Researcher: The target is a Streptomyces 4Fe-4S Wbl-type domain-containing protein: MTDHAAPAQTAAVLETLLKVPAPVVPLLALPPLKDVTDGQSRGTDCVWCRDPLTLATAVDLGTQKSPQDGPSPTTGATWYPRTCQPCMADHAHRALFEHARICEQCVDETGECKVGRVLYRLIREGRR

The starting design is an 80-residue minibinder: SRHEKEREAKRLLYILRPFLSPEKQREVEELLQKIVDGSDESNEEAVEKLEEIIEEIGEEFGLEELAKKLKEMLKEVVNA

This is the structural model for those sequences.
């Protein structure tokens, strides 16, 4: 067994898993704000499975704004979702499925699509 | 058409790749190429093997719903 935690490798993993780039977040299918708990909306619990998160494991989905065209008291509200790594991988894979069906660049220039590369990385880094 | 089959096969491979070992990736690539080339009168053997691989992924990673969607996508490759 030669596995060891190198500082650079650990930092790179945390940096990758700590924040999802803003253009990709809409593809992950966040639940409506009206359907989540306070913990999910503040990012203390996973936005999908509701498990409590820690600083070491939480992946930031960025500041989000609830859609303005709903009949909900949360219309237009700002919230701060985060996700655990397994849920990130699951939702990124679903997003990759939908993105790959319509994205010509992913097919024609595999590896050049910025969205596809981020989704691929999220799946791999979040996989159990 | 062959062109459409090739594009749909590339999409399916791209979605599967995160779950494949290098050995399985080569196997999937070969099976998809057989379907694209239409070298068999029937693609049934290649389709069956690909469905088994998709099922294994679904079971291993707890992604049974997605495995069903991937099998639908495989049918689209065959019928493209």
């Amino acid at each position: 067994m030669t596995d060891h935690a190198a500082p650079a490798q650990t930092a790179a993993v945390l940096e990758t898993l700590l924040k999802v780039p803003a253009p990709v977040v809409p593809l992950l299918a966040l639940p409506p704000l009206k359907d989540v708990t306070d913990g999910q909306s503040r990012g203390t619990d996973c936005v999908w499975c509701r498990d409590p998160l820690t600083l070491a494991t939480a992946v930031d989905l960025g500041t989000q704004k609830s859609p303005q065209d709903g009949p909900s008291p949360t219309t237009g509200a700002t919230w701060y979702p985060r996700t655990c790594q397994p849920c990130m991988a699951d939702h990124a894979h679903r997003a990759l499925f939908e993105h790959a069906r319509i994205c010509e660049q992913c097919v024609d220039e595999t590896g050049e699509c910025k969205v596809g590369r981020v989704l691929y990385r999220l799946i791999r880094e979040g996989r159990r | 058409s062959r062109h459409e089959k090739e594009r749909e096969a590339k999409r399916l491979l791209y979605i599967l790749r995160p779950f494949l070992s290098p050995e399985k990736q080569r196997e999937v690539e070969e099976l998809l190429q057989k379907i694209v080339d239409g070298s068999d009168e029937s693609n049934e053997e290649a389709v069956e093997k690909l469905e088994e691989i998709i099922e294994e992924i679904g079971e291993e990673f707890g992604l049974e719903e997605l495995a069903k969607k991937l099998k639908e996508m495989l049918k689209e490759v065959v019928n493209a």

Where do they meet?

Modeller: On a mostly helical target surface running from D90 to R127, so residues numbered 90 or higher are always the target's. Binder helix 1 lies against A100 and V107, the following loop reaches Y120 and I123, and helix 4 covers F97. All structures and changes in binding here are predictions, not measurements.

Researcher: Binder R7, in helix 1, forms salt bridges with target E104 and D108 and touches V107. Is the R7→K variant worth pursuing?

Modeller: No, it is predicted to bind worse, and no reliable pose emerges. Lysine keeps the charge, so arginine's reach and forked tip probably matter.

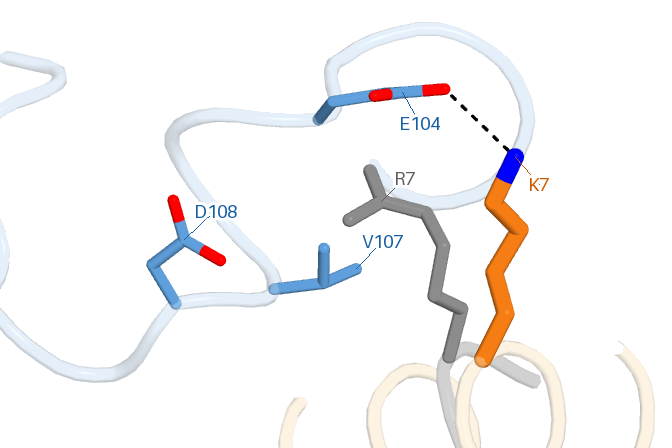
R7→K beside target E104, V107 and D108, with the old side chain gray, the new one orange and target residues blue. Only one of the repeated predictions is pictured each time, with dashes for its possible hydrogen bonds; the text counts only contacts that most of the models share.

Researcher: Y14 in helix 1 touches target L96, C106 and T110 and hydrogen-bonds to G116's backbone. L70 in helix 4 rests on F97. If I introduce Y14→I + L70→M, does binding go down?

Modeller: No, predicted binding rises sharply, making this the running best. I14 sits against L96, A100 and C106, while M70 only grazes F97. A compact hydrophobic residue may fit that patch better than tyrosine, but neither edit can take the credit alone.

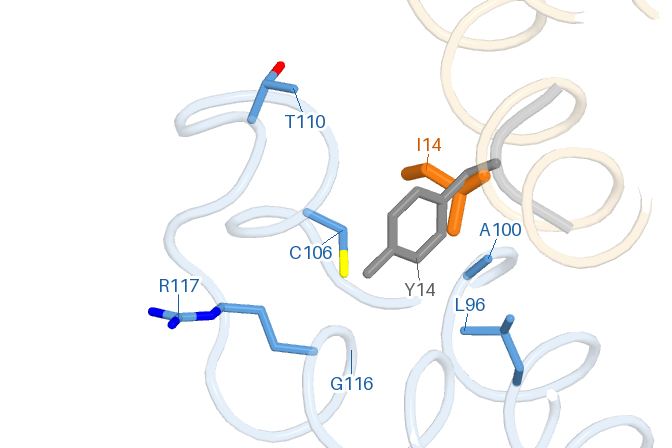
Y14→I among target L96, A100, C106, T110 and G116.

Researcher: R11 in helix 1 hydrogen-bonds to the target backbone at A100, R101 and C103, touches V107 and now pairs with E104. Is R11→D an upgrade over the running best?

Modeller: No, it's a large predicted downgrade, with no dependable pose. Aspartate cannot donate those hydrogen bonds and probably repels E104.

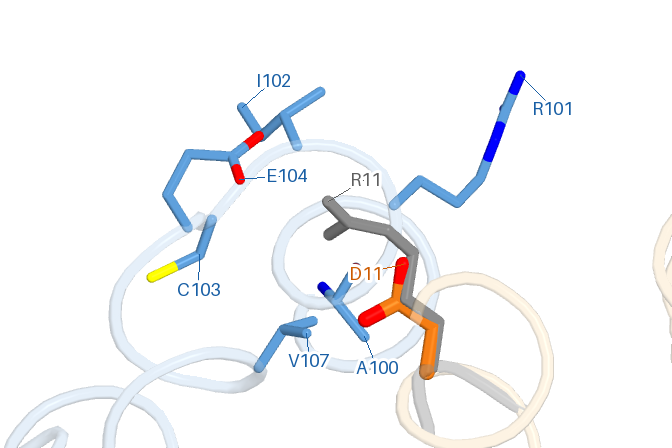
R11→D laid onto the earlier design's pose, near target A100, R101, C103 and E104.

Researcher: Binder R7 still bridges target E104 and D108. Is R7→W worth pursuing?

Modeller: No, modelled binding is far worse, and the binder's placement is uncertain. A bulky neutral ring presumably cannot replace a positive charge between two carboxylates.

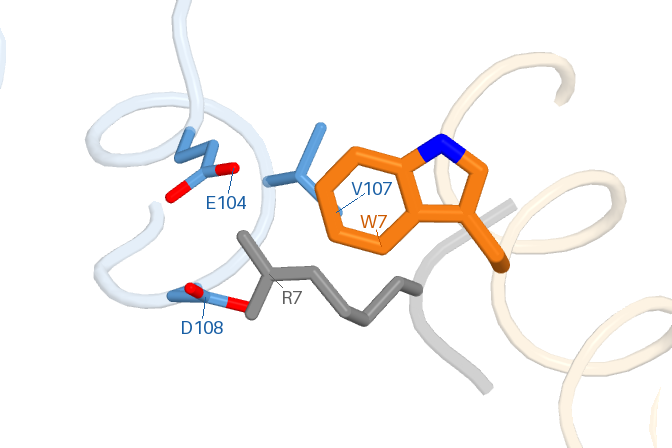
R7→W beside target E104, V107 and D108.

Researcher: M73 in helix 4 leans on target F97. With M73→F, does binding drop?

Modeller: No, it is predicted to go up, and the edit is kept. F73 lies against target R101, whose long side chain and flat tip may suit an aromatic ring.

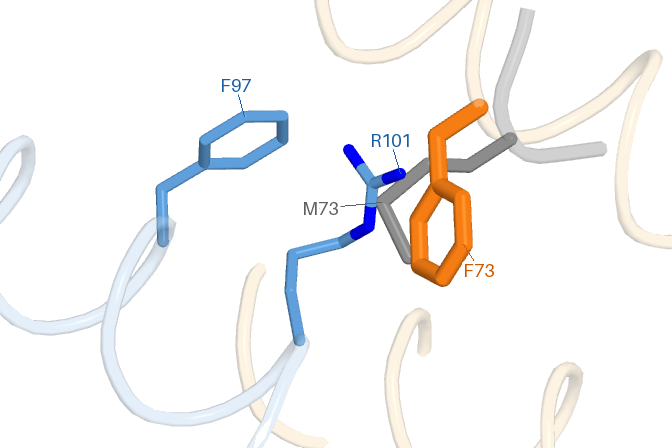
M73→F with target F97 and R101.

Researcher: K75, also in helix 4, has no lasting contact with the target. Is K75→R an upgrade?

Modeller: No, it's a sideways move in the predictions, so K75 stays. Arginine finds no steady partner either, which likely explains it.

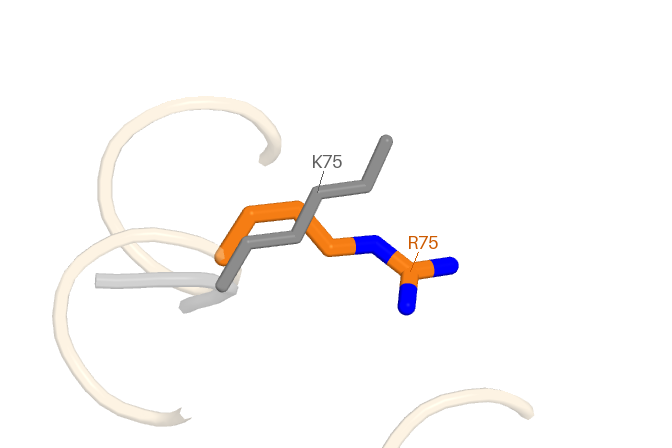
K75→R, with no target residue near enough to draw.

Researcher: F19, in the loop after helix 1, touches target H93 and I123. Is F19→V worth pursuing?

Modeller: Yes, it is expected to bind better and joins the running best. V19 touches H93 and R127. Elsewhere, binder L63 gains contact with D90, and binder L66 and F73 with F97. The smaller side chain may let neighbouring parts settle closer.

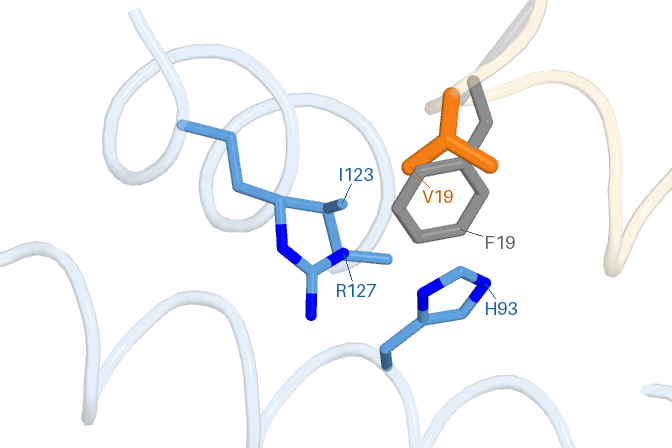
F19→V near target H93, I123 and R127.

Researcher: K10 in helix 1 rests against target V107. If I introduce K10→L, does binding go down?

Modeller: No, computed binding holds steady, and K10 stays. Leucine touches V107 too, suggesting that lysine's hydrocarbon stem already does the job.

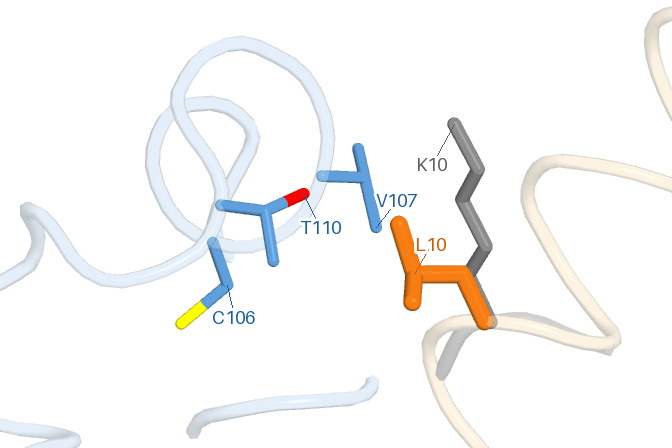
K10→L near target C106, V107 and T110.

Researcher: Further along helix 1, I15 touches target F97 and A100, and its backbone hydrogen-bonds to H93. Taking it together with K10, on V107, is K10→D + I15→N an upgrade?

Modeller: No, it's a predicted downgrade. D10 hardly reaches V107. N15 keeps H93 and F97 and adds a hydrogen bond to F97's backbone, but loses A100, while binder P18 leaves L96. Reduced nonpolar contact may outweigh the new bond, though either edit could be responsible.

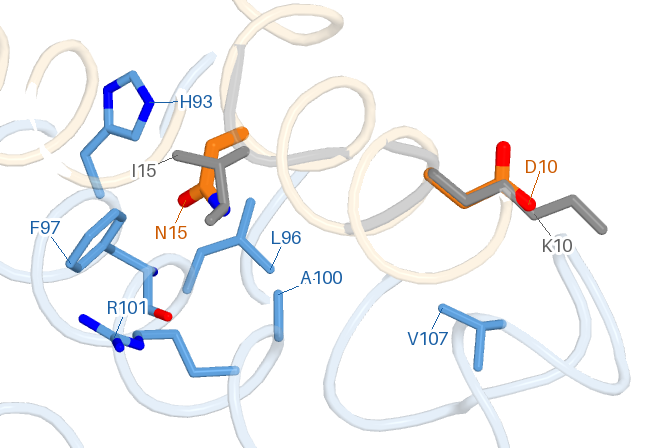
K10→D + I15→N with target H93, F97, A100 and V107.

Researcher: Back at binder R11, with its backbone bonds and salt bridge to target E104, is R11→M worth pursuing?

Modeller: No, it is modelled to bind worse. Methionine still lies along R101 and V107 but makes none of those polar contacts, so a long flexible chain seems to do only part of arginine's work.

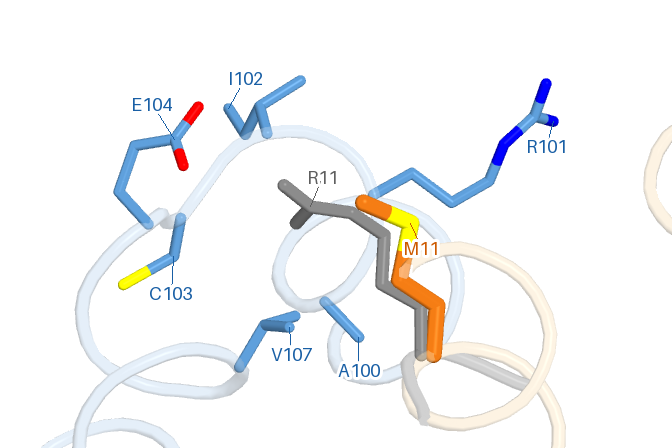
R11→M near target R101, E104 and V107.

Researcher: F61 in helix 3 touches target R127, and L63 in the next loop touches D90. Does F61→Y + L63→F lower binding?

Modeller: No, predicted binding holds steady, and neither edit is kept. Y61 stays on R127, while F63 shifts to H93, perhaps trading one modest contact for another.

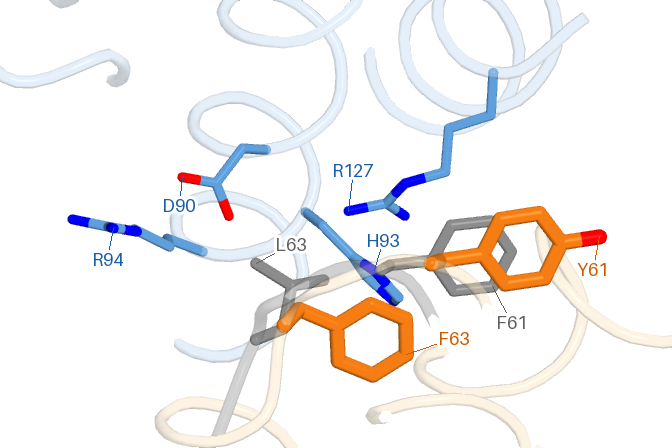
F61→Y + L63→F with target D90, H93, R94 and R127.

Researcher: R17 in helix 1 lies against target Y120, while binder loop residue G38 has no regular partner. Is R17→A + G38→A an upgrade?

Modeller: No, it's computed as a sideways move and isn't carried forward. A17 only brushes Y120 and R124, A38 remains unengaged, and binder P18's backbone gains a hydrogen bond to R124. R17's contact may be minor, or the new bond may offset its loss.

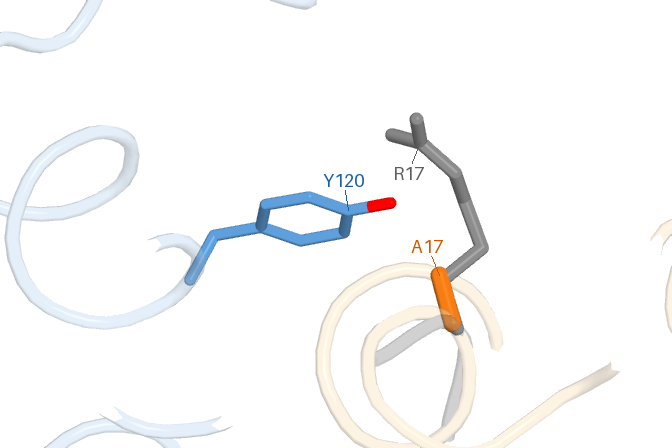
R17→A beside target Y120.

Researcher: Binder R11 both lies against target A100 and R101 and bonds to their backbone. Is R11→W worth pursuing?

Modeller: No, predicted binding is far worse. Tryptophan keeps the A100 bond and touches V107, but loses R101, C103 and E104. Binder I15, P18 and M70 also lose contacts, suggesting that the rigid ring disturbs the wider fit.

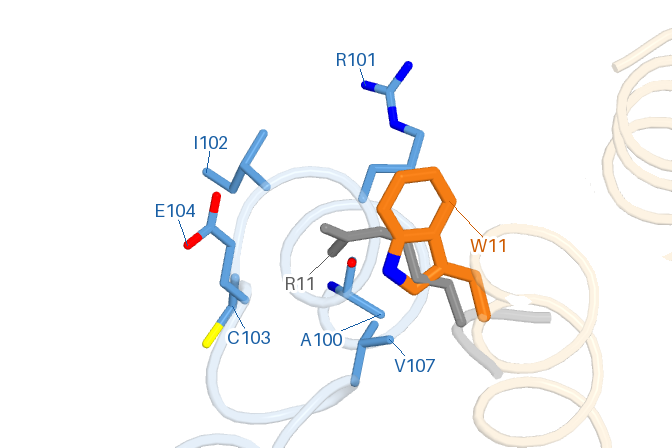
R11→W among target A100, R101, C103, E104 and V107.

Researcher: K69 in helix 4 touches target F97, and binder R7 pairs with E104 and D108. If I introduce R7→W + K69→V, does binding go down?

Modeller: Yes, it is predicted to drop steeply. V69 retains F97, and W7 touches V107 and D108 without salt bridges. Binder R11 also loses its links to C103 and E104. Since R7→W alone does similar harm in an earlier design, it is the likely cause.

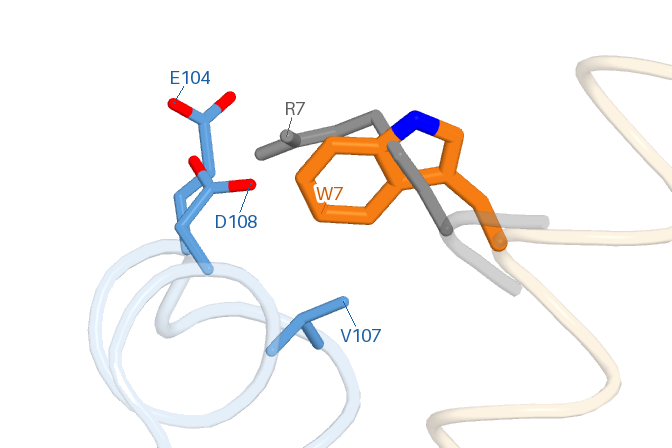
R7→W with target E104, V107 and D108.

Researcher: Binder loop residue P18 nestles among target L96, Y120, I123 and R124, while R11 holds E104 and the nearby backbone. Is R11→L + P18→D an upgrade?

Modeller: No, it's a large modelled downgrade, without a trustworthy pose. Leucine cannot make arginine's polar contacts, and aspartate may sit poorly in a largely nonpolar patch. Their separate costs are unknown.

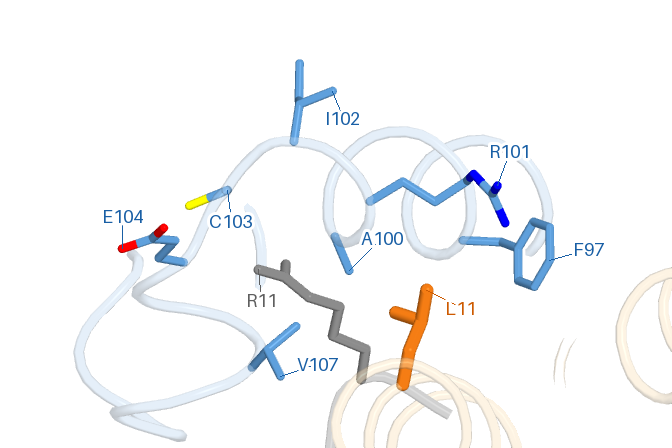
R11→L near target A100, R101, C103 and E104.

Researcher: With binder R17 on target Y120 and binder L63 on D90, is R17→A + L63→I worth pursuing?

Modeller: Not for binding, which is predicted to be about the same. A17 skims Y120 and R124, and I63 touches R127 instead of D90. Both positions appear tolerant.

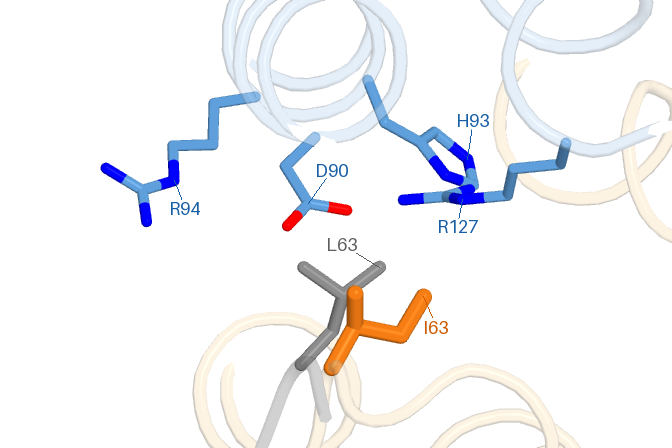
L63→I near target D90, H93, R94 and R127.

Researcher: Binder loop residue L20 just grazes target R124, and E76 in helix 4 forms a salt bridge with R101. Does L20→M + E76→D lower binding?

Modeller: No, modelled binding holds steady, and the running best stands. Neither new residue keeps a stable contact, and binder F73 leaves R101 while M70 leaves H93. The contacts don't explain why these losses cost so little.

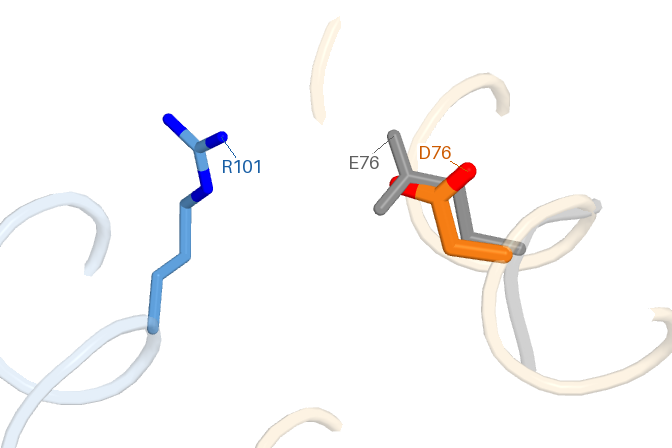
E76→D beside target R101.

Researcher: R17→E reverses the charge of the binder residue resting on target Y120. Is it an upgrade?

Modeller: No, the prediction is a sideways move. E17 has only glancing contact with Y120 and R124, and binder P18's backbone again bonds to R124. A positive charge seems unnecessary here.

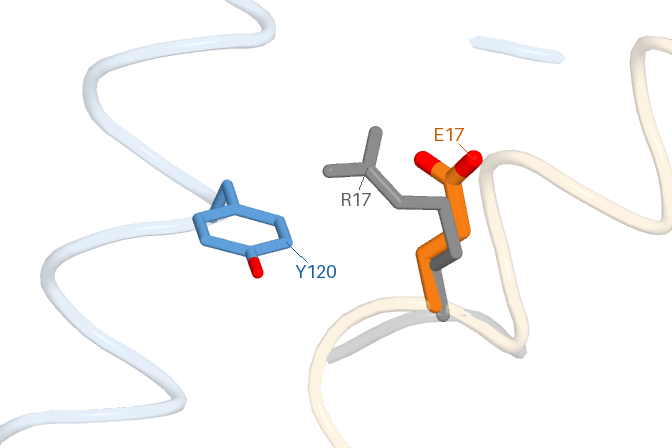
R17→E beside target Y120.

Researcher: Binder K69 lies on target F97. Is K69→M worth pursuing?

Modeller: Not for binding, which is computed to be essentially unchanged. M69 also lies on F97, and binder L63 picks up R127. The ring probably accepts either side chain's nonpolar stretch.

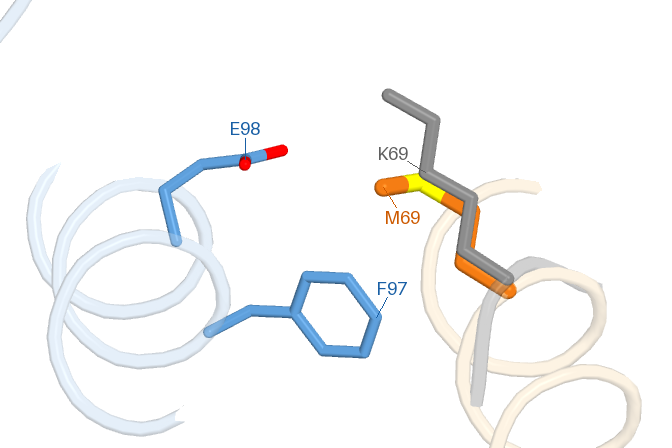
K69→M with target F97 and E98.

Researcher: Which design is best overall?

Modeller: The one carrying Y14→I + F19→V + L70→M + M73→F. It is predicted to bind far better than the start, with a confidently modelled interface: SRHEKEREAKRLLIILRPVLSPEKQREVEELLQKIVDGSDESNEEAVEKLEEIIEEIGEEFGLEELAKKMKEFLKEVVNA

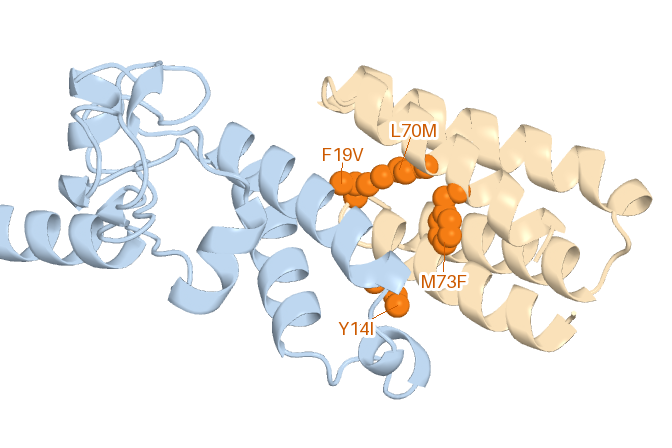
The final complex, with the target pale blue, the binder pale orange and side chains that differ from the start as orange spheres.

Researcher: What does this target want from a binder?

Modeller: Above all, the predictions favor two arginines on helix 1: R7 to bridge target E104 and D108, and R11 to bond with the backbone at A100, R101 and C103 while pairing with E104. Every variant replacing either fares worse, even with lysine at 7.

Around them, the predictions favor nonpolar side chains of suitable size, with valine at 19 against H93 and R127, and phenylalanine at 73 against F97 and R101. I14, I15, P18 and M70 fit that picture, though their evidence comes only from paired edits.

Binder positions 17, 61, 63, 75 and 76 tolerate the replacements tried, as do 10 with leucine and 69 with methionine, all without predicted gain. The predictions argue most strongly against tryptophan at 7 or 11 and aspartate at 11, and more tentatively against short polar or acidic residues at 10, 15 and 18.